# Nanobody substitutions against a DUF4878 domain-containing protein

A tyrosine on a helix was the landmark of the site, lying against both a framework residue and a CDR2 residue of the starting nanobody (VHH). It belonged to the target, a bacterial DUF4878 domain-containing protein.

Target sequence: MRRWGGLFLLPILFVFFLNACEEEESASPGPPEKHSRVYTLNEKYIIRGVANLLKEKGYADPKVDTEKGTVETDYIPAGNVRTKVVVTVKKLNQREREVTLLITTEKKVKEGWKAIKILEKPQYDKFFDEIEMQTYRELAKGY

Starting binder: QVQLQESGGGLVQAGGSLRLSCAASGNISSDDVFGWYRQAPGKEREFVAAILVFPRGRYADSVKGRFTISRDNAKNTVYLQMNSLKPEDTAVYYCASPSDGYWGQGTQVTVSS

Structure prediction before any mutation:
């Protein structure tokens, strides 16, 4: 059963909040930016949490590479826009893990696809919060 | 190595309150993240609350507004204040340190109608 974030019936843009989709007309051109947050949570649970969270957002079968510490999706189109998510989990030390989001949003143009920026810090912060919450749920299931 | 010991469980009537404590010992940092989890008979263990960067807590939807997690770093103790308790809150409550996977032995909370 799929749940929407409560606002929109745009089934394909699941990683982003519906507000970001509505603001695509104000999007600036440019390459995607990396955003990072440090967690004191084990990478095994973070990776499982990210994969399951992305599935809930409509990214079927995210590819997990445990050697590289990555979770990667295919592009999912929503109208003239498509989005791809790459999450990298890097062990900084025995306790800390750096989680990096690279969310690529592209707009369809005559000659293919052009990168645009439609996400701002609040949307990234919300996604990081969701990753943390999902990681706690994975911990509850056991290891 | 971290050891976790829960206390404060017991029998309480619906609408009542309990305060759970989790005493942590061993190699503990003020930056460690602690959480509460619960398991009712015949159900999977579920997330209840976690304490993030002080003083912000995270809560499962089913307990939001009724439960409050807090931490006293001087005592290395994490608390779960449980208000407006319901029979469905009946479970064994576990304290855990997520970064290292340490778990307490659990404390029984029973909420009668």

All structures and effects on binding were computed by a prediction model, not measured. Numbering ran sequentially along each chain, without an antibody scheme.

That tyrosine, target Tyr136, met binder Phe47 and Ala50. Binder Tyr37 and Pro98 rested on target Leu139, and salt bridges joined binder Asp32 to target Arg95 and binder Arg58 to target Asp129. Each mutant was made from and compared with the reference, the best design up to that point.

## Y59L

Binder Tyr59, in CDR2, only grazed target Met133. After Y59L, the binder was predicted to hold the target more loosely than the reference did, and Tyr59 stayed. The mutant could not be placed reliably. So faint a contact did not explain the loss, though the ring may have supported the binder's own structure.

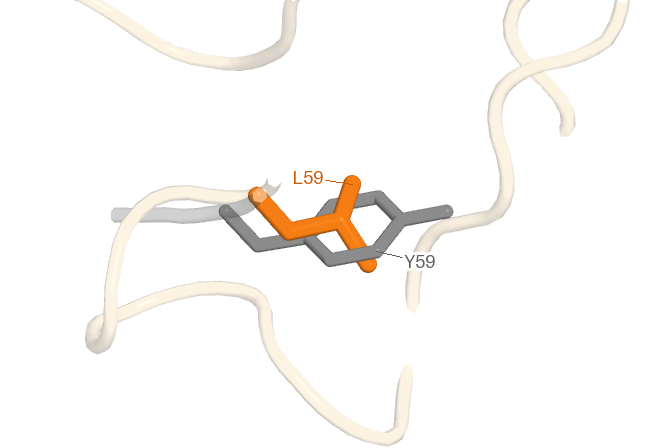
Y59L, with the old side chain gray and the new one orange; target residues, blue in close-ups, were too distant to be drawn. Only one of the repeated predictions is pictured each time, with dashes for its possible hydrogen bonds; the discussion ignores those that don't recur across predictions.

## L52F

Binder Leu52, in CDR2, brushed target Glu132 and Tyr136. The binder bearing L52F fell far short of the reference in the prediction and was dropped. No dependable binding arrangement emerged, perhaps because a rigid ring was hard to accommodate beside the target helix.

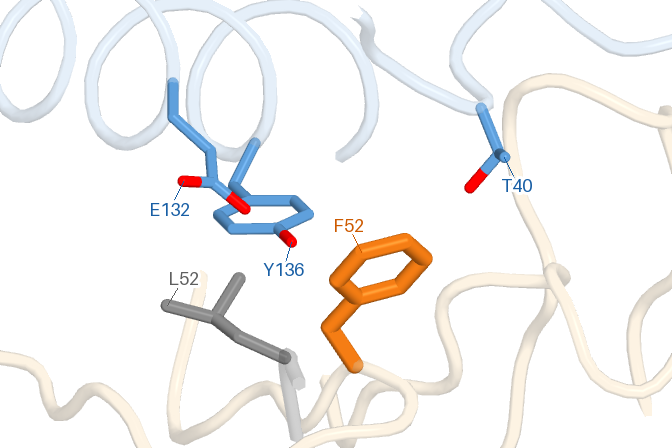
L52F laid onto the earlier design's pose, with target Thr40, Glu132 and Tyr136.

## S99A

Binder Ser99, in CDR3, lightly contacted target Thr40, Leu41 and Asn42. In the presence of S99A, modelled binding appeared unaffected, and the reference was kept. Alanine skimmed the same loop and also target Arg95, suggesting that the serine hydroxyl contributed little in this design.

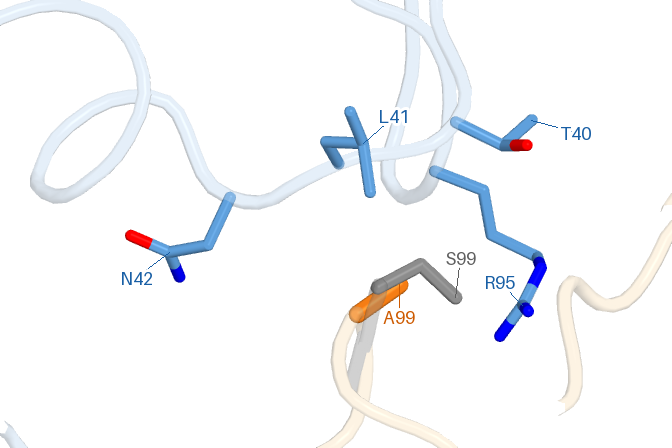
S99A with target Thr40, Leu41, Asn42 and Arg95.

## R58L

Binder Arg58, in CDR2, paired with target Asp129 and lay against Met133, though close to the target's like-charged Arg37. The predicted affinity conferred by R58L trailed that of the reference by a wide margin, so arginine remained. The mutant's placement was uncertain. Leucine lacks arginine's charge and reach, and losing these probably outweighed any relief from repulsion.

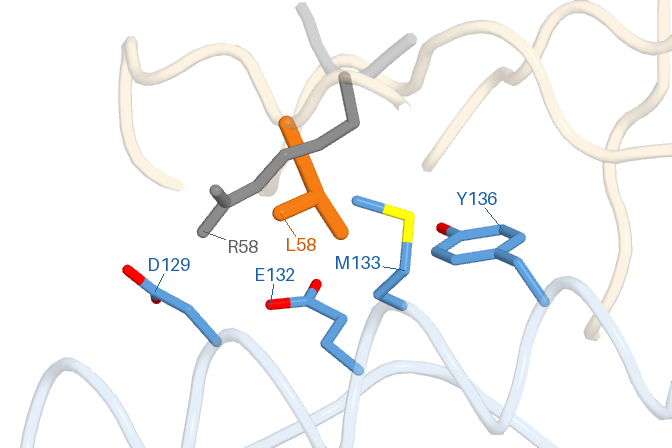
R58L with target Asp129, Glu132, Met133 and Tyr136.

## P98A

Binder Pro98, in CDR3, sat against target Leu139. With P98A, the modelled binder held on about as tightly as the reference, which was retained. Alanine made only glancing contact with target Leu41, Asn42 and Leu139. Binder Tyr37 gained a hydrogen bond to the backbone of target Tyr136, and binder Phe47 reached target Arg137, possibly offsetting the thinner packing.

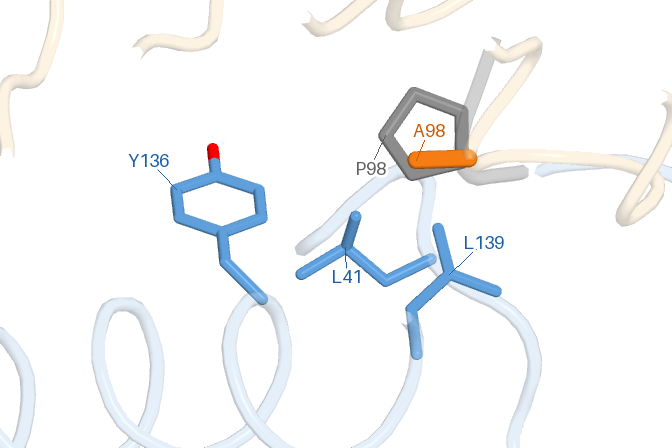
P98A with target Leu41, Tyr136 and Leu139.

## P98L

The same proline, resting on target Leu139, was next replaced by leucine. The P98L mutant outperformed the reference in predicted binding and took its place.

Leu98 packed against target Tyr136 and Leu139, and its backbone hydrogen-bonded to target Tyr143. Binder Asp31 gained a salt bridge to target Arg95, and binder Tyr37 again bonded to the Tyr136 backbone. Since that last bond had also appeared with alanine, fuller hydrophobic coverage of the helix was the likelier source of the gain.

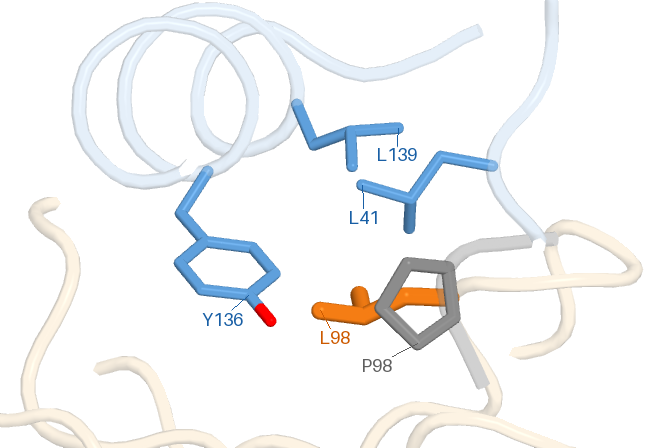
P98L with target Leu41, Tyr136 and Leu139.

## Y59D

Binder Tyr59 still had only marginal contact with target Met133. With Y59D present, computed binding appeared greatly diminished, and the substitution was discarded. No trustworthy complex was obtained. Both replacements had removed the ring, which fitted a structural role for tyrosine, and the charge may have added a penalty.

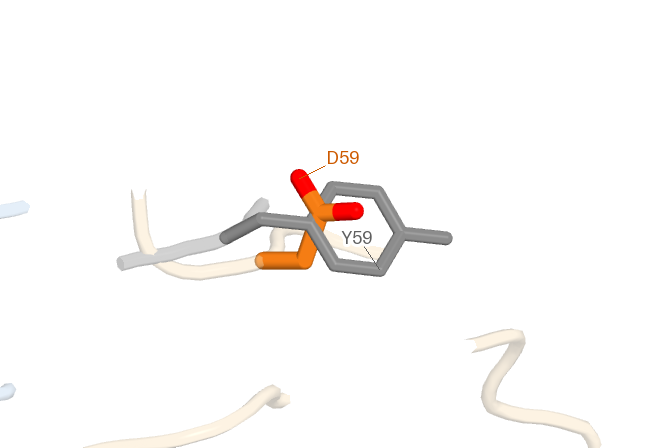
Y59D, with no target residue near enough to be drawn.

## G101V

Binder Gly101, in CDR3, scarcely reached target Tyr143. The affinity predicted for G101V far exceeded that of the reference, and P98L+G101V was carried forward.

Valine nestled against target Asn42, Tyr45 and Leu139, apparently filling space that glycine had left open. Binder Asp32, Val33 and Leu98 gained packing against target Arg95, Thr40 and Leu41, respectively, and binder Arg58 no longer lay near target Arg37. The binder lost its Asp31 salt bridge and the contact of Val33 with target Tyr136. This pattern suggested that it had settled more closely against the target's loops.

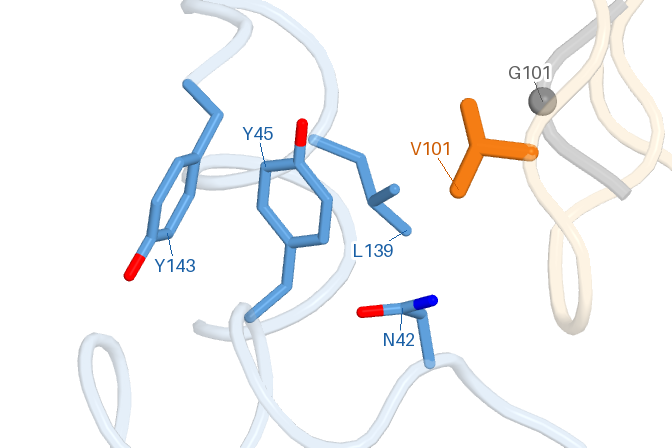
G101V with target Asn42, Tyr45, Leu139 and Tyr143.

## S99R

Binder Ser99 now lay against target Thr40, Leu41 and Arg95, with its backbone hydrogen-bonded to Asn42. After S99R, the binder's predicted grip was looser than that of the reference, so serine stayed.

Arginine kept the backbone bond and the contact with target Arg95, but brought two positive charges together, a likely cause of the decline. Binder Asp32 also stopped packing against Arg95, and binder Asp100 lost its hydrogen bond to target Gln94.

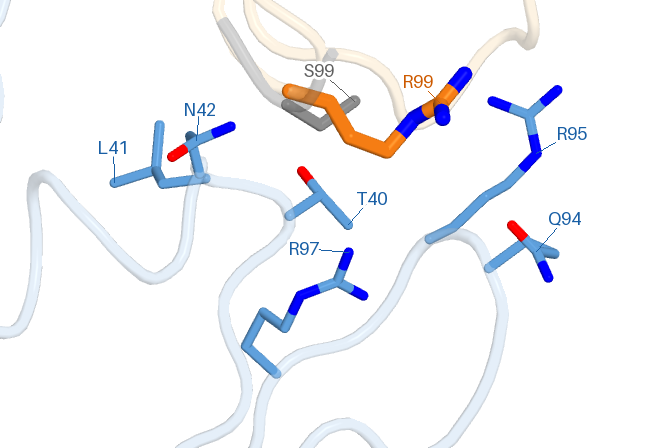
S99R with target Thr40, Leu41, Asn42, Gln94, Arg95 and Arg97.

## L98W

Binder Leu98 fitted among target Leu41, Tyr136 and Leu139 and shared a backbone-to-backbone hydrogen bond with Asn42. The binder bearing L98W heavily underperformed the reference in the model and was set aside.

Tryptophan met the same three hydrophobic residues, but the backbone bond disappeared, as did the packing of binder Ser99 against target Leu41. The bulky ring probably pushed CDR3 off the target loop. Taken with proline and alanine, this pointed to a space suited to leucine's size.

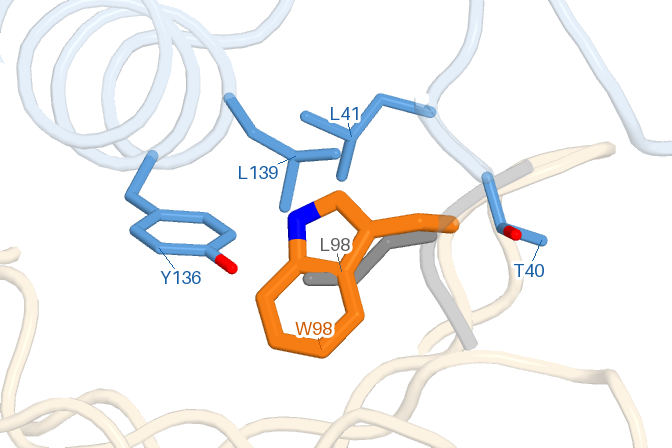
L98W with target Thr40, Leu41, Tyr136 and Leu139.

## V101N

Binder Val101 contacted target Asn42, Tyr45 and Leu139. In the presence of V101N, predicted binding appeared diminished, and valine was retained.

Asparagine hydrogen-bonded to target Tyr45 but gave up valine's packing. Other contacts shifted both ways: binder Asp31 regained its salt bridge to target Arg95, for example, while Ser29 and Asp32 lost their packing there. One polar bond seemed a poor exchange for a nonpolar fit against three residues.

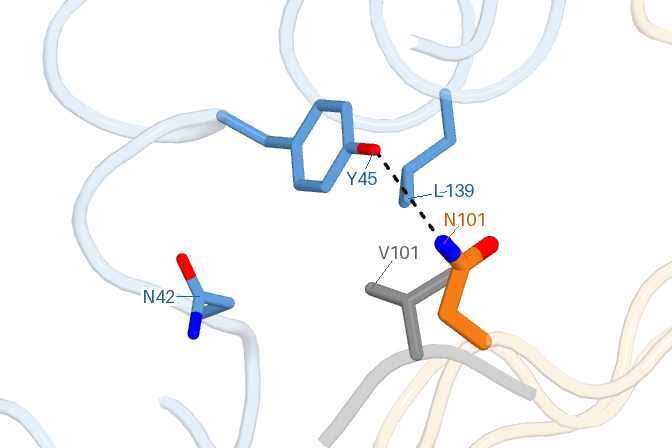
V101N with target Asn42, Tyr45 and Leu139.

## R58F

In this reference, binder Arg58 ran along target Glu132, Met133 and Tyr136, with Glu132 as its salt-bridge partner. The computed affinity with R58F trailed that of the reference, which stood.

Phenylalanine still packed against Glu132 and Tyr136 but could not pair with a charge. At target Arg95, binder Ser29 gained a hydrogen bond and Asp32 lost its salt bridge. Together with R58L, the result suggested that this acidic stretch of helix favored a positive partner.

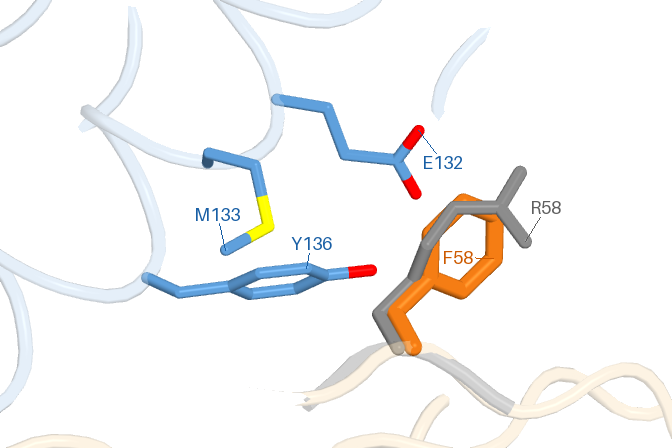
R58F with target Glu132, Met133 and Tyr136.

## A50M

Binder Ala50, in CDR2, sat directly against target Tyr136. After A50M, the binder was expected to hold on far more loosely than the reference, and alanine was kept. Methionine also contacted Tyr136, but binder Val33 and Ser99 both lost their packing against target Leu41. The longer side chain may have propped the two surfaces apart.

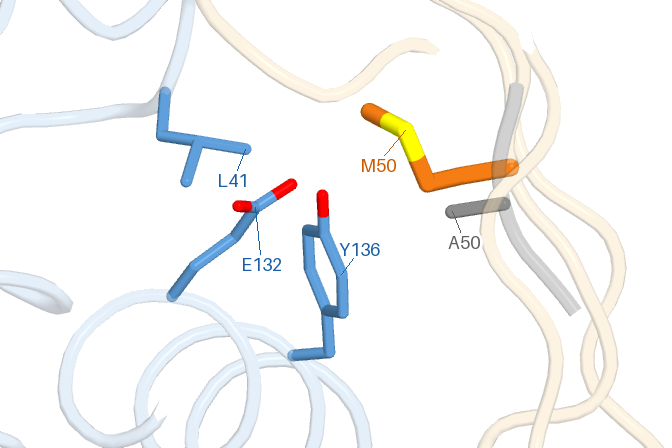
A50M with target Leu41, Glu132 and Tyr136.

## S29T

Binder Ser29, in CDR1, leaned on target Arg95. The S29T mutant performed like the reference in the prediction and was not adopted. Threonine made the same contact, and its extra methyl group apparently added little.

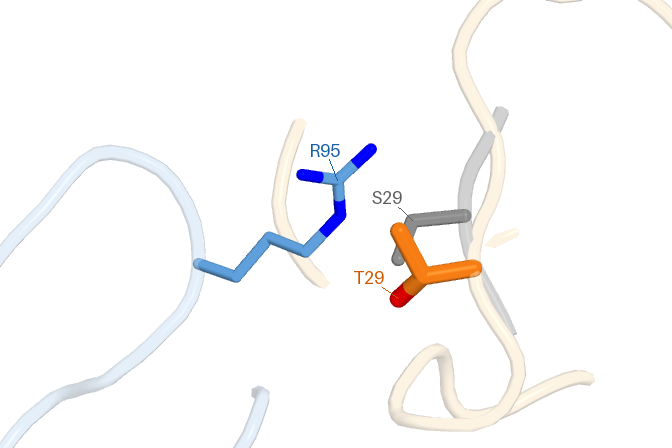
S29T with target Arg95.

## S29G

Binder Ser29, still against target Arg95, was then changed to glycine. With S29G, modelled binding appeared unaffected, and serine remained. Glycine hardly reached Arg95, while binder Asp31 gained a salt bridge to it. Either the serine contact mattered little or the new pairing compensated.

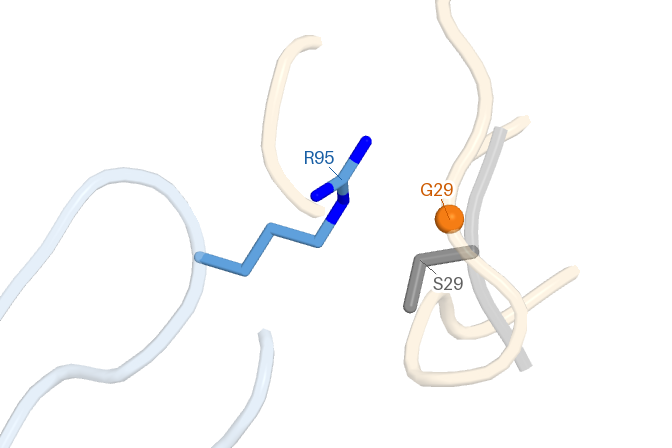
S29G with target Arg95.

## V33T

Binder Val33, in CDR1, packed against target Thr40 and Leu41. The predicted affinity conferred by V33T exceeded that of the reference, and this mutant became the new reference.

Threonine kept the Leu41 contact and hydrogen-bonded to both the side chain and the backbone of target Thr40, while its own backbone also bonded to that residue. The salt bridge to target Arg95 passed from binder Asp32 to Asp31. Threonine is shaped much like valine, so it probably satisfied the loop's polar groups without spoiling the fit.

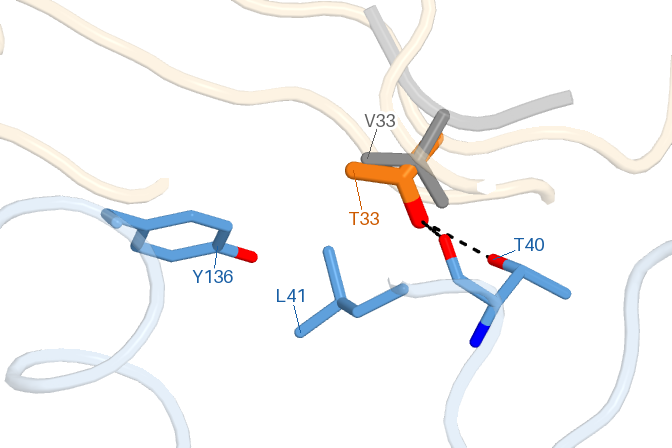
V33T with target Thr40, Leu41 and Tyr136.

## L52M

Binder Leu52 remained in faint contact with target Glu132 and Tyr136. After L52M, the binder was predicted to hold on about as tightly as the reference, so leucine stayed.

Methionine packed against target Tyr39 and Glu132. Binder Arg58 gained a salt bridge to target Asp129 but also approached target Arg37, and these effects may have cancelled. A flexible chain seemed acceptable where phenylalanine's ring had not been, although the two were tested in different references.

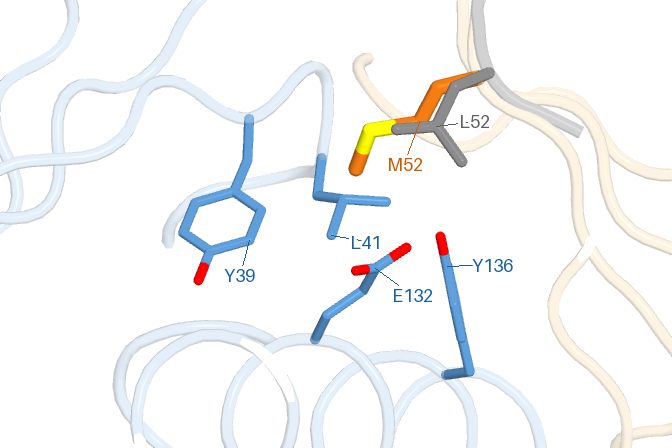
L52M with target Tyr39, Leu41, Glu132 and Tyr136.

## V33T+P98L+G101V

The best design overall carried V33T+P98L+G101V. Its predicted binding was far better than that of the starting nanobody, and its interface was modelled with confidence.

Final binder: QVQLQESGGGLVQAGGSLRLSCAASGNISSDDTFGWYRQAPGKEREFVAAILVFPRGRYADSVKGRFTISRDNAKNTVYLQMNSLKPEDTAVYYCASLSDVYWGQGTQVTVSS

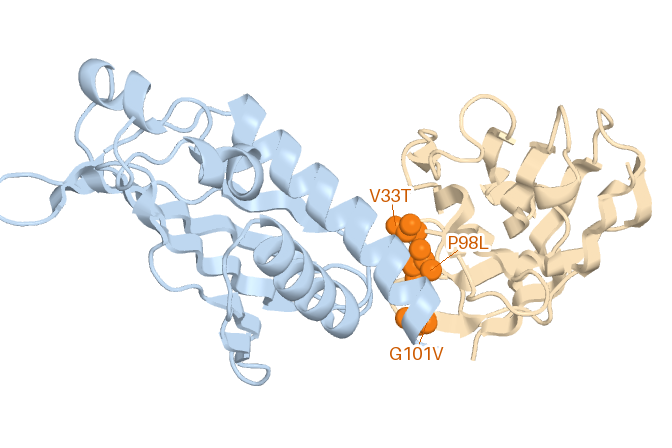
The whole final complex, with the target pale blue, the binder pale orange and the V33T+P98L+G101V side chains as orange spheres.

## What the predictions favored

The predictions favored medium-sized aliphatic side chains in CDR3 against the target's hydrophobic patch: binder Leu98 on Leu41, Tyr136 and Leu139, and binder Val101 on Tyr45, Leu139 and the adjoining Asn42. A small residue suited binder position 50, opposite target Tyr136. Framework Tyr37 and Phe47 also covered that helix, though neither was varied.

Around the patch, the favored polar residues had specific partners. Binder Thr33 bonded to target Thr40, Arg58 paired with target Glu132, and a CDR1 aspartate met target Arg95. The backbone at binder positions 98 and 99 bonded to target Asn42, with a small side chain preferred at 99. Position 29 tolerated both small replacements, and position 52 accepted leucine or methionine.

The predictions argued against excess bulk at binder positions 50 and 98, phenylalanine at 52, asparagine in place of Val101, nonpolar replacements for Arg58, and a positive charge beside target Arg95. They also favored keeping binder Tyr59, despite how little of the target it touched.